The starting design was a nanobody of 120 residues, modelled against an aldehyde-activating protein from Desulfuromonadales, or possibly a single domain of that protein.

Target sequence: MSETMTGSCLCGAVTYTISGEVIAAANCHCNTCKKNTGAAFSTLIVVSEDDLHIDDPEKKLVEYRVSDKAVKHFCSKCGTPIYNSHVAFPGFAMVLAGSLDQPCKVAPNTNFFCSRMLPWVNDIADLENFDRLREG

Starting nanobody: QVQLQESGGGLVQPGGSLRLSCTASESISDIDIIGWYRQISGKERELVARIVPAFRYRDYSDSVKGRFTITRDNTKNTVYLQMNSLKRGDTAVYYCNAHKNYPDYVEDIWGQGTQVTVSS

Predicted starting complex, target first:
């Protein structure tokens, strides 16, 4: 029996349920993923499209065709990216792990496009660390 | 360009076995998805089995789970479909298919097909 995961955009207008297994979990360091999220890399889980059930009663989930191959899907109200699709991987959805309600239930085991990895990413745990913001 | 060559089709009795081979003209380690589809007479082409190397995943249609096994041999640039416990409903033309990702496009590559006939 597969565990069900849920997720949403920041504003709550777009929600989803994942009814099947997580096929893969990875960090993508390509330039498109960085620009798509505004982050140093994108953490994605891969599921079957048939297992991704989106509830979008306000019709806020919109597409942006990044290229002839790739489409991003995001909330037009708050901007939260939800999932990507790619013609090289038909039938799969690449869900952005940051939109999950339970992101701690997944851990990537793979880094893709390491040739584009920002040089400081390997050192992230060795930076100055605070539980909250800097005090004083 | 990648070219795909199928072999191993033929006539077999119900309950029998066949192994299909698909040899690529280039390294299959650079291919994003490779596998098998089939077209049963009068129906649309349907997935049988495929390998998705990036995800370490083998995807099987429900109708073949437990009977068919997809494997690959990167040193021979070949993907195999072992078909066991064949049924009359498995009669179809079987096609090898690959998706190869280039910087500006994705190439959707098909072999010529090989006939599998299951009959007494």
């Amino acid at each position: 029996m597969s565990e069900t995961m849920t997720g949403s955009c920041l504003c709550g207008a777009v929600t989803y349920t994942i009814s099947g297994e997580v096929i893969a979990a990875a960090n993508c360091h390509c330039n498109t993923c960085k620009k798509n999220t505004g982050a140093a890399f994108s953490t994605l889980i891969v599921v079957s499209e048939d297992d991704l059930h989106i509830d979008d009663p306000e019709k806020k989930l919109v597409e942006y065709r990044v290229s002839d191959k790739a489409v991003k899907h995001f909330c037009s109200k708050c901007g939260t990216p939800i999932y990507n699709s790619h013609v090289a991987f038909p039938g799969f959805a690449m869900v952005l792990a940051g939109s999950l309600d339970q992101p701690c239930k997944v851990a990537p085991n793979t880094n893709f496009f390491c040739s584009r990895m920002l040089p400081w990413v390997n050192d992230i745990a060795d930076l100055e660390n605070f539980d909250r913001l800097r005090e004083g | 360009q990648v070219q795909l060559q199928e072999s191993g089709g033929g006539l077999v009795q119900p309950g029998g076995s066949l192994r299909l081979s698909c040899t690529a003209s280039e390294s299959i380690s650079d291919i994003d998805i490779i596998g098998w589809y089939r077209q049963i007479s009068g129906k649309e082409r349907e997935l049988v089995a495929r390998i998705v190397p990036a995800f370490r995943y083998r995807d099987y249609s429900d109708s073949v789970k437990g009977r068919f096994t997809i494997t690959r041999d990167n040193t021979k640039n070949t993907v195999y479909l072992q078909m066991n416990s064949l049924k009359r409903g498995d009669t179809a033309v079987y096609y090898c298919n690959a998706h190869k990702n280039y910087p500006d496009y994705v190439e959707d590559i098909w072999g010529q097909g090989t006939q599998v006939t299951v009959s007494s």

Residues are numbered sequentially along each chain, without an antibody numbering scheme. Every structure and outcome here came from comparing computer predictions, not from measurement.

The nanobody sat with its three binding loops around a target loop running from Val87 to Pro90. CDR2 covered a hydrophobic patch: its Phe55 lay against the target's Ile23, Ala24, Val46, Phe89 and Phe92, flanked by binder residues Val52 and Tyr57. Its Arg50 rested on target Phe92 and hydrogen bonded to the backbone of target Pro90. From CDR1, Asp32 touched target Phe89 and Ile33 touched target Pro90.

In CDR3, His99 also met the target's Pro90. Binder Asn101 and the backbones of Tyr102 and Pro103 hydrogen bonded to target Lys69, while binder Val106 leaned on the target's Lys69, Val87 and Ala88.

Each round made changes to the nanobody that was best so far, called the reference.

## Round 1: Val52Pro, Phe55Leu and Tyr105Phe

Following Val52Pro, Phe55Leu and Tyr105Phe, the target was predicted to be bound far worse than by the reference. The variant had no reliable placement, so only the old contacts could be read. Binder Val52 and Phe55 had shared the target's Phe89 and Phe92, whereas Tyr105 only grazed target Lys69. Proline restricts the backbone and leucine offers less surface than a phenyl ring, so either might have disturbed CDR2, but the changes could not be judged separately. None was kept.

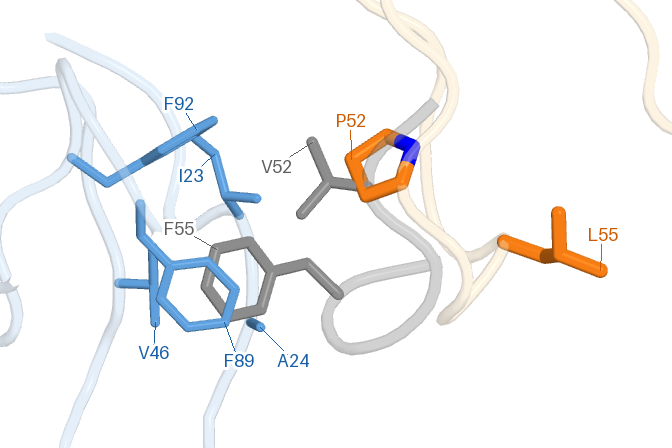
Phe55Leu and Val52Pro laid onto the reference pose near target Ile23, Ala24, Val46, Phe89 and Phe92, with old side chains gray, new ones orange and target residues blue. Throughout, dashed lines are the polar contacts of just the one model drawn; some don't hold up in repeat predictions, and the text doesn't count them.

## Round 2: Tyr102His

With Tyr102His included, the binder was expected to track the reference closely. This CDR3 residue bonded to target Lys69 through its backbone, which histidine did just as tyrosine had, and that probably explained the tolerance. Elsewhere, binder Asp32 let go of target Phe89 and binder Ile33 of target Pro90, at no evident cost. The starting design remained the reference.

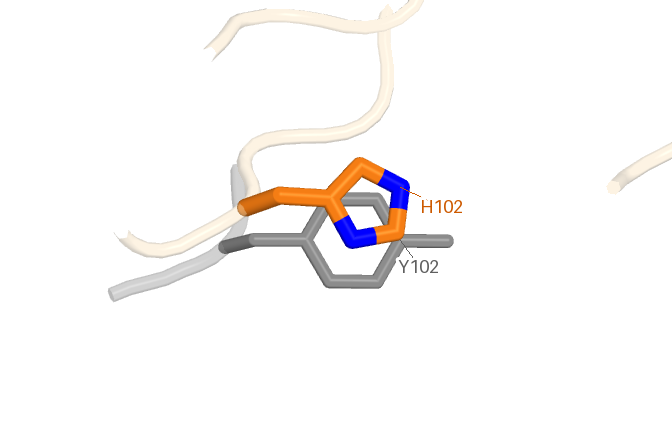
Tyr102His, with no target residue near enough to be drawn.

## Round 3: Phe55Lys

Against the reference, Phe55Lys lowered predicted affinity sharply. The binder's phenyl ring had covered the target's hydrophobic patch, and with lysine in its place no dependable pose emerged. Lysine is narrow and flexible, and its charged tip is costly to take out of water without a partner, so it was probably a poor match for this oily surface. Because the change came alone, the loss could be assigned to position 55, and phenylalanine stayed.

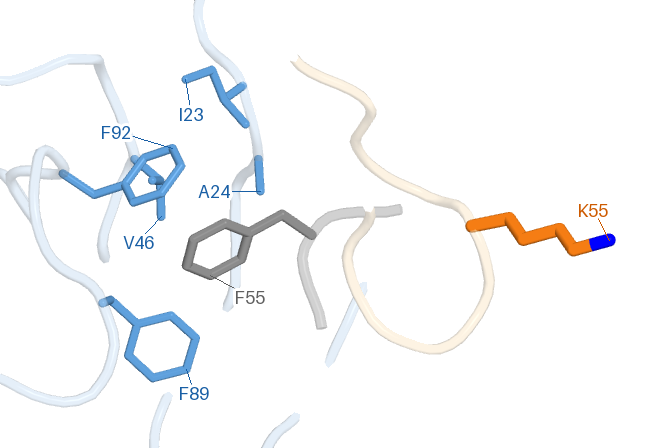
Phe55Lys laid onto the reference pose, beside target Ile23, Ala24, Val46, Phe89 and Phe92.

## Round 4: Phe55Trp

Phe55Trp was expected to strengthen the complex with the target. Tryptophan kept the contacts with the target's Ala24, Val46, Phe89 and Phe92, although target Ile23 slipped out of its reach in this model and binder Ile33 parted from target Pro90. The gain therefore did not come from new partners. A broader aromatic face may have covered the same patch more fully, supplying the flat, nonpolar surface that lysine lacked. This variant became the reference.

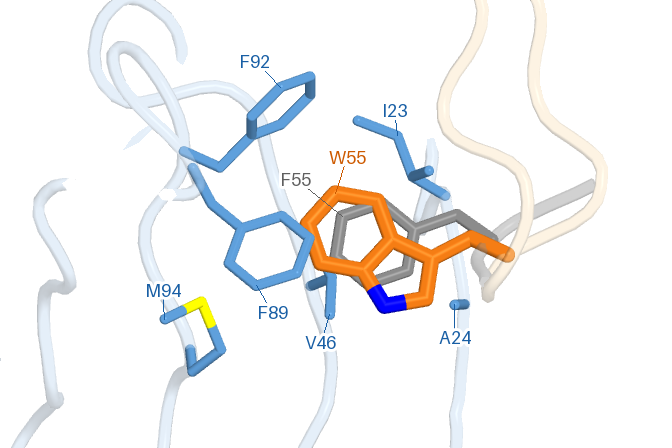
Phe55Trp among target Ile23, Ala24, Val46, Phe89, Phe92 and Met94.

## Round 5: His99Ile

The His99Ile variant probably bound more strongly than the reference, according to the prediction. Histidine at this CDR3 position had touched only target Pro90, while isoleucine kept that contact and reached target Ala88 as well. Both target side chains are small and nonpolar, with nothing to offer the nitrogens of a histidine ring, so a branched hydrocarbon plausibly fitted them better. Ile99 joined Trp55 in the reference.

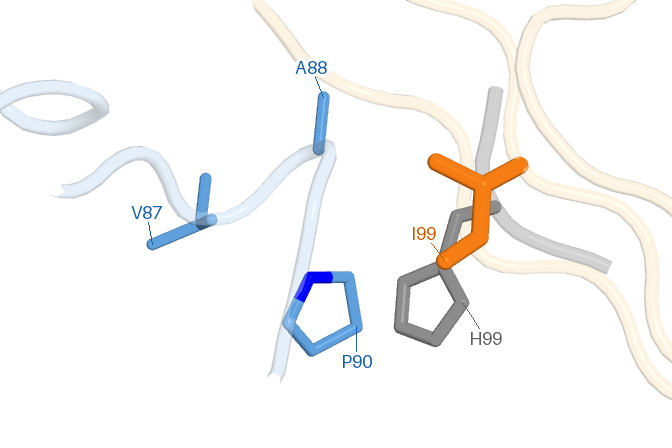
His99Ile beside target Val87, Ala88 and Pro90.

## Round 6: Tyr102Phe

After Tyr102Phe, the target was predicted to be held about as well as by the reference. Removing the hydroxyl left the binder's backbone hydrogen bond to target Lys69 intact. Together with the histidine result, this suggested that the position contributed mainly through its main chain, at least among these ring-bearing residues. Tyrosine was retained.

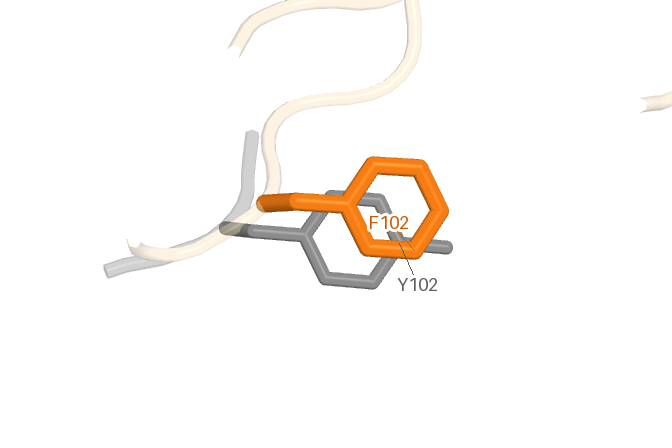
Tyr102Phe, with no target residue within drawing range.

## Round 7: Ala54Trp

Carrying Ala54Trp, the binder was predicted to underperform the reference by a wide margin. The small CDR2 alanine had only brushed Phe112, on a target strand, and the tryptophan variant could not be positioned with confidence. A light contact does not guarantee spare room. The large, rigid indole may have crowded the target or its own neighbour, Trp55. The change was dropped.

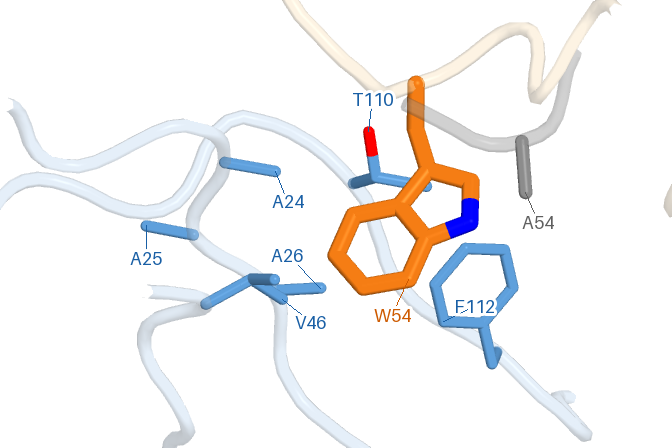
Ala54Trp near target Ala24, Ala25, Ala26, Val46, Thr110 and Phe112.

## Round 8: Arg50Lys, Ala54Lys and Tyr57His

Relative to the reference, Arg50Lys, Ala54Lys and Tyr57His together greatly reduced computed affinity, leaving the binding geometry uncertain. All three lay in CDR2. Lysine at 50 kept the charge but lacked the flat guanidinium group with which arginine can both hydrogen bond and lie against a ring, as suited the target's Pro90 backbone and Phe92. Histidine at 57 was smaller and more polar than the tyrosine that had covered target Ile23 and Phe92, and lysine at 54 brought a charge towards target Phe112. Any of these might have contributed, and the reference stood.

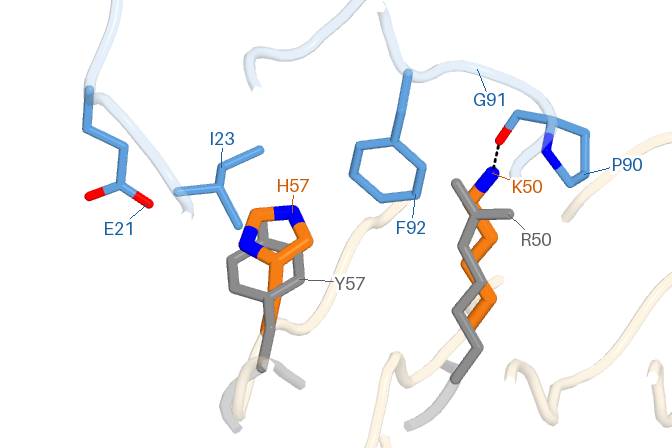
Tyr57His and Arg50Lys with target Glu21, Ile23, Pro90, Gly91 and Phe92.

## Round 9: Ala54Leu

Ala54Leu was expected to leave the strength of the complex about unchanged. Where alanine had scarcely reached target Phe112, leucine settled against both that ring and target Phe89. The position could thus accept a medium-sized, flexible side chain, although it had not accepted tryptophan. The contacts did not explain why the extra packing brought no gain, and alanine was kept.

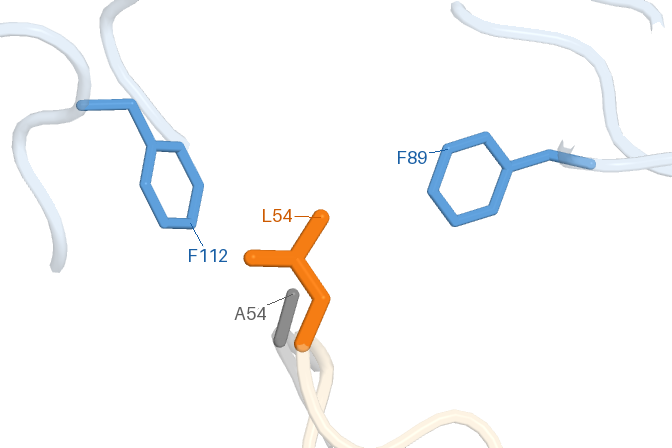
Ala54Leu beside target Phe89 and Phe112.

## Round 10: Ala54Phe, Ile99Tyr and Tyr105Gln

The variant with Ala54Phe, Ile99Tyr and Tyr105Gln probably bound much less strongly than the reference, judging by a prediction that gave no trustworthy pose. Phenylalanine at 54 may have met the same crowding proposed for tryptophan. Tyrosine at 99 put a long ring where isoleucine had nestled against target Ala88 and Pro90, while glutamine at 105 replaced a residue only marginally in touch with target Lys69. Excess bulk was a reasonable but unproven explanation, and the set was discarded.

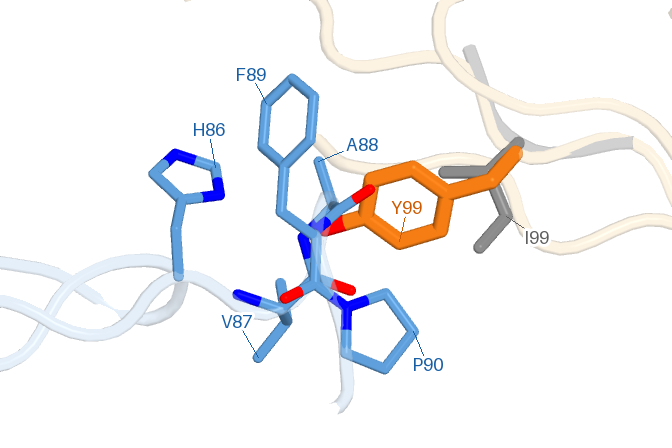
Ile99Tyr laid onto the reference pose, along target His86, Val87, Ala88, Phe89 and Pro90.

## Round 11: Arg50Ser

Following Arg50Ser, the target was predicted to be bound much more weakly than by the reference, and the nanobody found no well-defined position. Serine can donate a hydrogen bond, but it was probably too short to reach the backbone of target Pro90 or to cover target Phe92 as arginine had. This single change showed that the modelled interface depended on position 50, and it made Arg50Lys a plausible contributor in round 8. Arginine stayed.

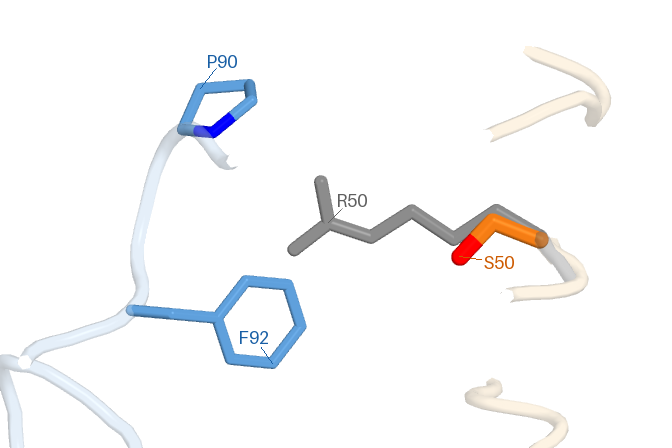
Arg50Ser laid onto the reference pose, facing target Pro90 and Phe92.

## Round 12: Arg50Asp, Val52Trp and Asn101Val

With Arg50Asp, Val52Trp and Asn101Val present, the binder was expected to fall far short of the reference. Again the pose was unresolved. Aspartate at 50 was short and could not donate the hydrogen bond to target Pro90, and losing arginine had already been costly by itself. Tryptophan at 52 added bulk where valine had fitted against target Phe89 and Phe92, and valine at 101 had no polar group for target Lys69. The separate effects remained unknown, and nothing was carried forward.

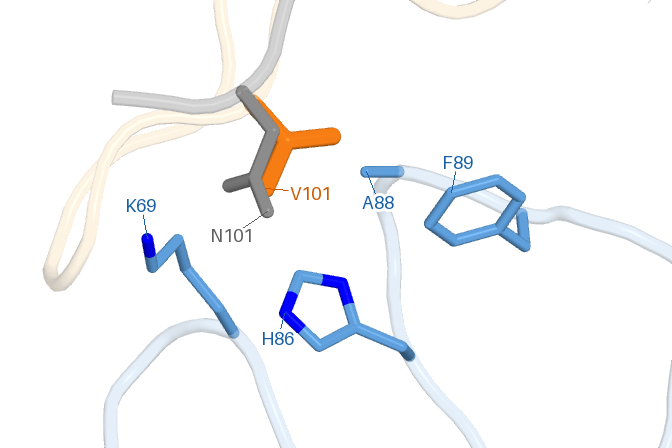
Asn101Val laid onto the reference pose, near target Lys69, His86, Ala88 and Phe89.

## Round 13: Asp32Asn, Trp55Phe and Asn101Asp

With the reference as the baseline, Asp32Asn, Trp55Phe and Asn101Asp raised predicted affinity. At binder position 101, the hydrogen bond to target Lys69 became a salt bridge, while the contact with target Ala88 survived. Aspartate has nearly the shape of asparagine, so it could add a complementary charge with little rearrangement. In CDR1, the now neutral Asn32 touched target Ala88 as well as Phe89, and Ile33 regained target Pro90.

The restored Phe55 had the same partners as tryptophan in this comparison, including target Ile23, so that contact had apparently been borderline for the larger ring. Since tryptophan had been favored in round 4, the other changes may have outweighed its removal, though none was tested alone. All three entered the new reference.

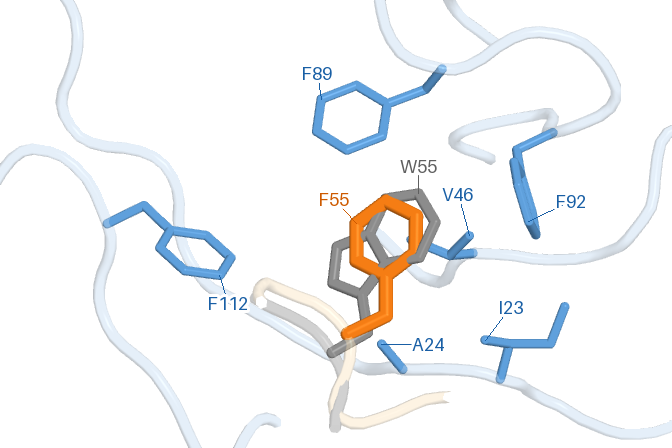
Trp55Phe with target Ile23, Ala24, Val46, Phe89, Phe92 and Phe112.

## Round 14: Ile33Leu, Phe55Leu and Ile99Glu

Ile33Leu, Phe55Leu and Ile99Glu were expected to weaken the complex severely, and no convincing arrangement of the two chains resulted. Glutamate at 99 placed a charge where isoleucine had met the nonpolar target residues Ala88 and Pro90. Leucine at 33 reshaped another contact with that proline, and leucine at 55 took the ring off the hydrophobic patch. Phe55Leu had also featured in the large loss of round 1, but always alongside other changes, so it remained only a suspect. The reference was unchanged.

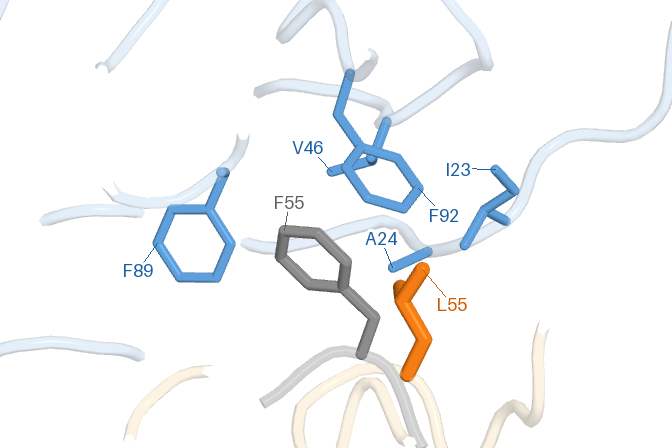
Phe55Leu laid onto the reference pose, against target Ile23, Ala24, Val46, Phe89 and Phe92.

## Round 15: Arg58Thr

The Arg58Thr variant was predicted to bind about as strongly as the reference. Neither side chain made a lasting contact with the target, which probably explained why shortening this CDR2 residue and removing its charge mattered so little. Arginine was retained.

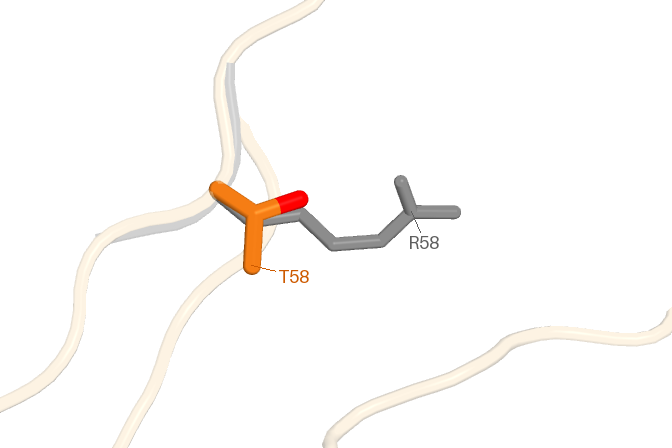
Arg58Thr, with no target residue close enough to show.

## The resulting design

The best design overall came from round 13 and differed from the start by Asp32Asn, His99Ile and Asn101Asp, with position 55 back at phenylalanine. It was predicted to bind far better than the starting nanobody, and its interface was modelled with confidence.

Final nanobody: QVQLQESGGGLVQPGGSLRLSCTASESISDINIIGWYRQISGKERELVARIVPAFRYRDYSDSVKGRFTITRDNTKNTVYLQMNSLKRGDTAVYYCNAIKDYPDYVEDIWGQGTQVTVSS

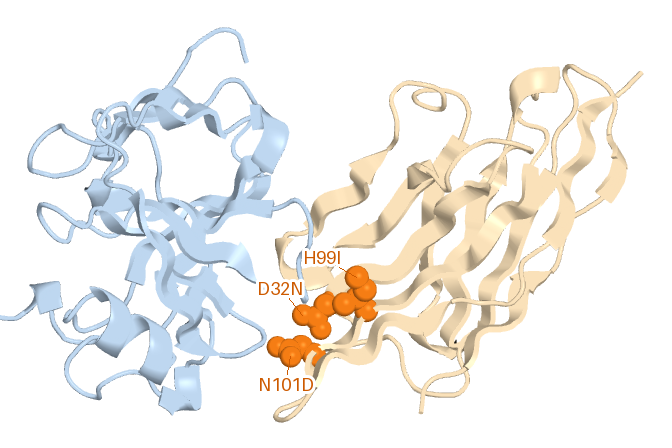
The whole final complex, with the target pale blue, the binder pale orange and the side chains that differ from the start shown as orange spheres.

## What this target wants

The predictions favored an aromatic residue at binder position 55, covering the target's Ile23, Ala24, Val46, Phe89 and Phe92. Tryptophan did better in the direct comparison, though it was never tried alongside Asn32 and Asp101. They also favored arginine at 50, reaching the target's Pro90 backbone and Phe92. Binder Val52 and Tyr57 completed this packing, but were never varied alone.

Along the target loop, the predictions preferred isoleucine to histidine at binder position 99, against Ala88 and Pro90. Aspartate at 101, paired with target Lys69, and asparagine at 32 were favored as part of one combination. Binder position 102 served through its backbone and accepted other rings, 58 tolerated threonine, and 54 accepted alanine or leucine.

The clearest things to avoid, by these predictions, were lysine at 55, tryptophan at 54 and shortening Arg50 to serine. Leucine at 55 and tyrosine or glutamate at 99 called for caution, although they appeared only in combinations.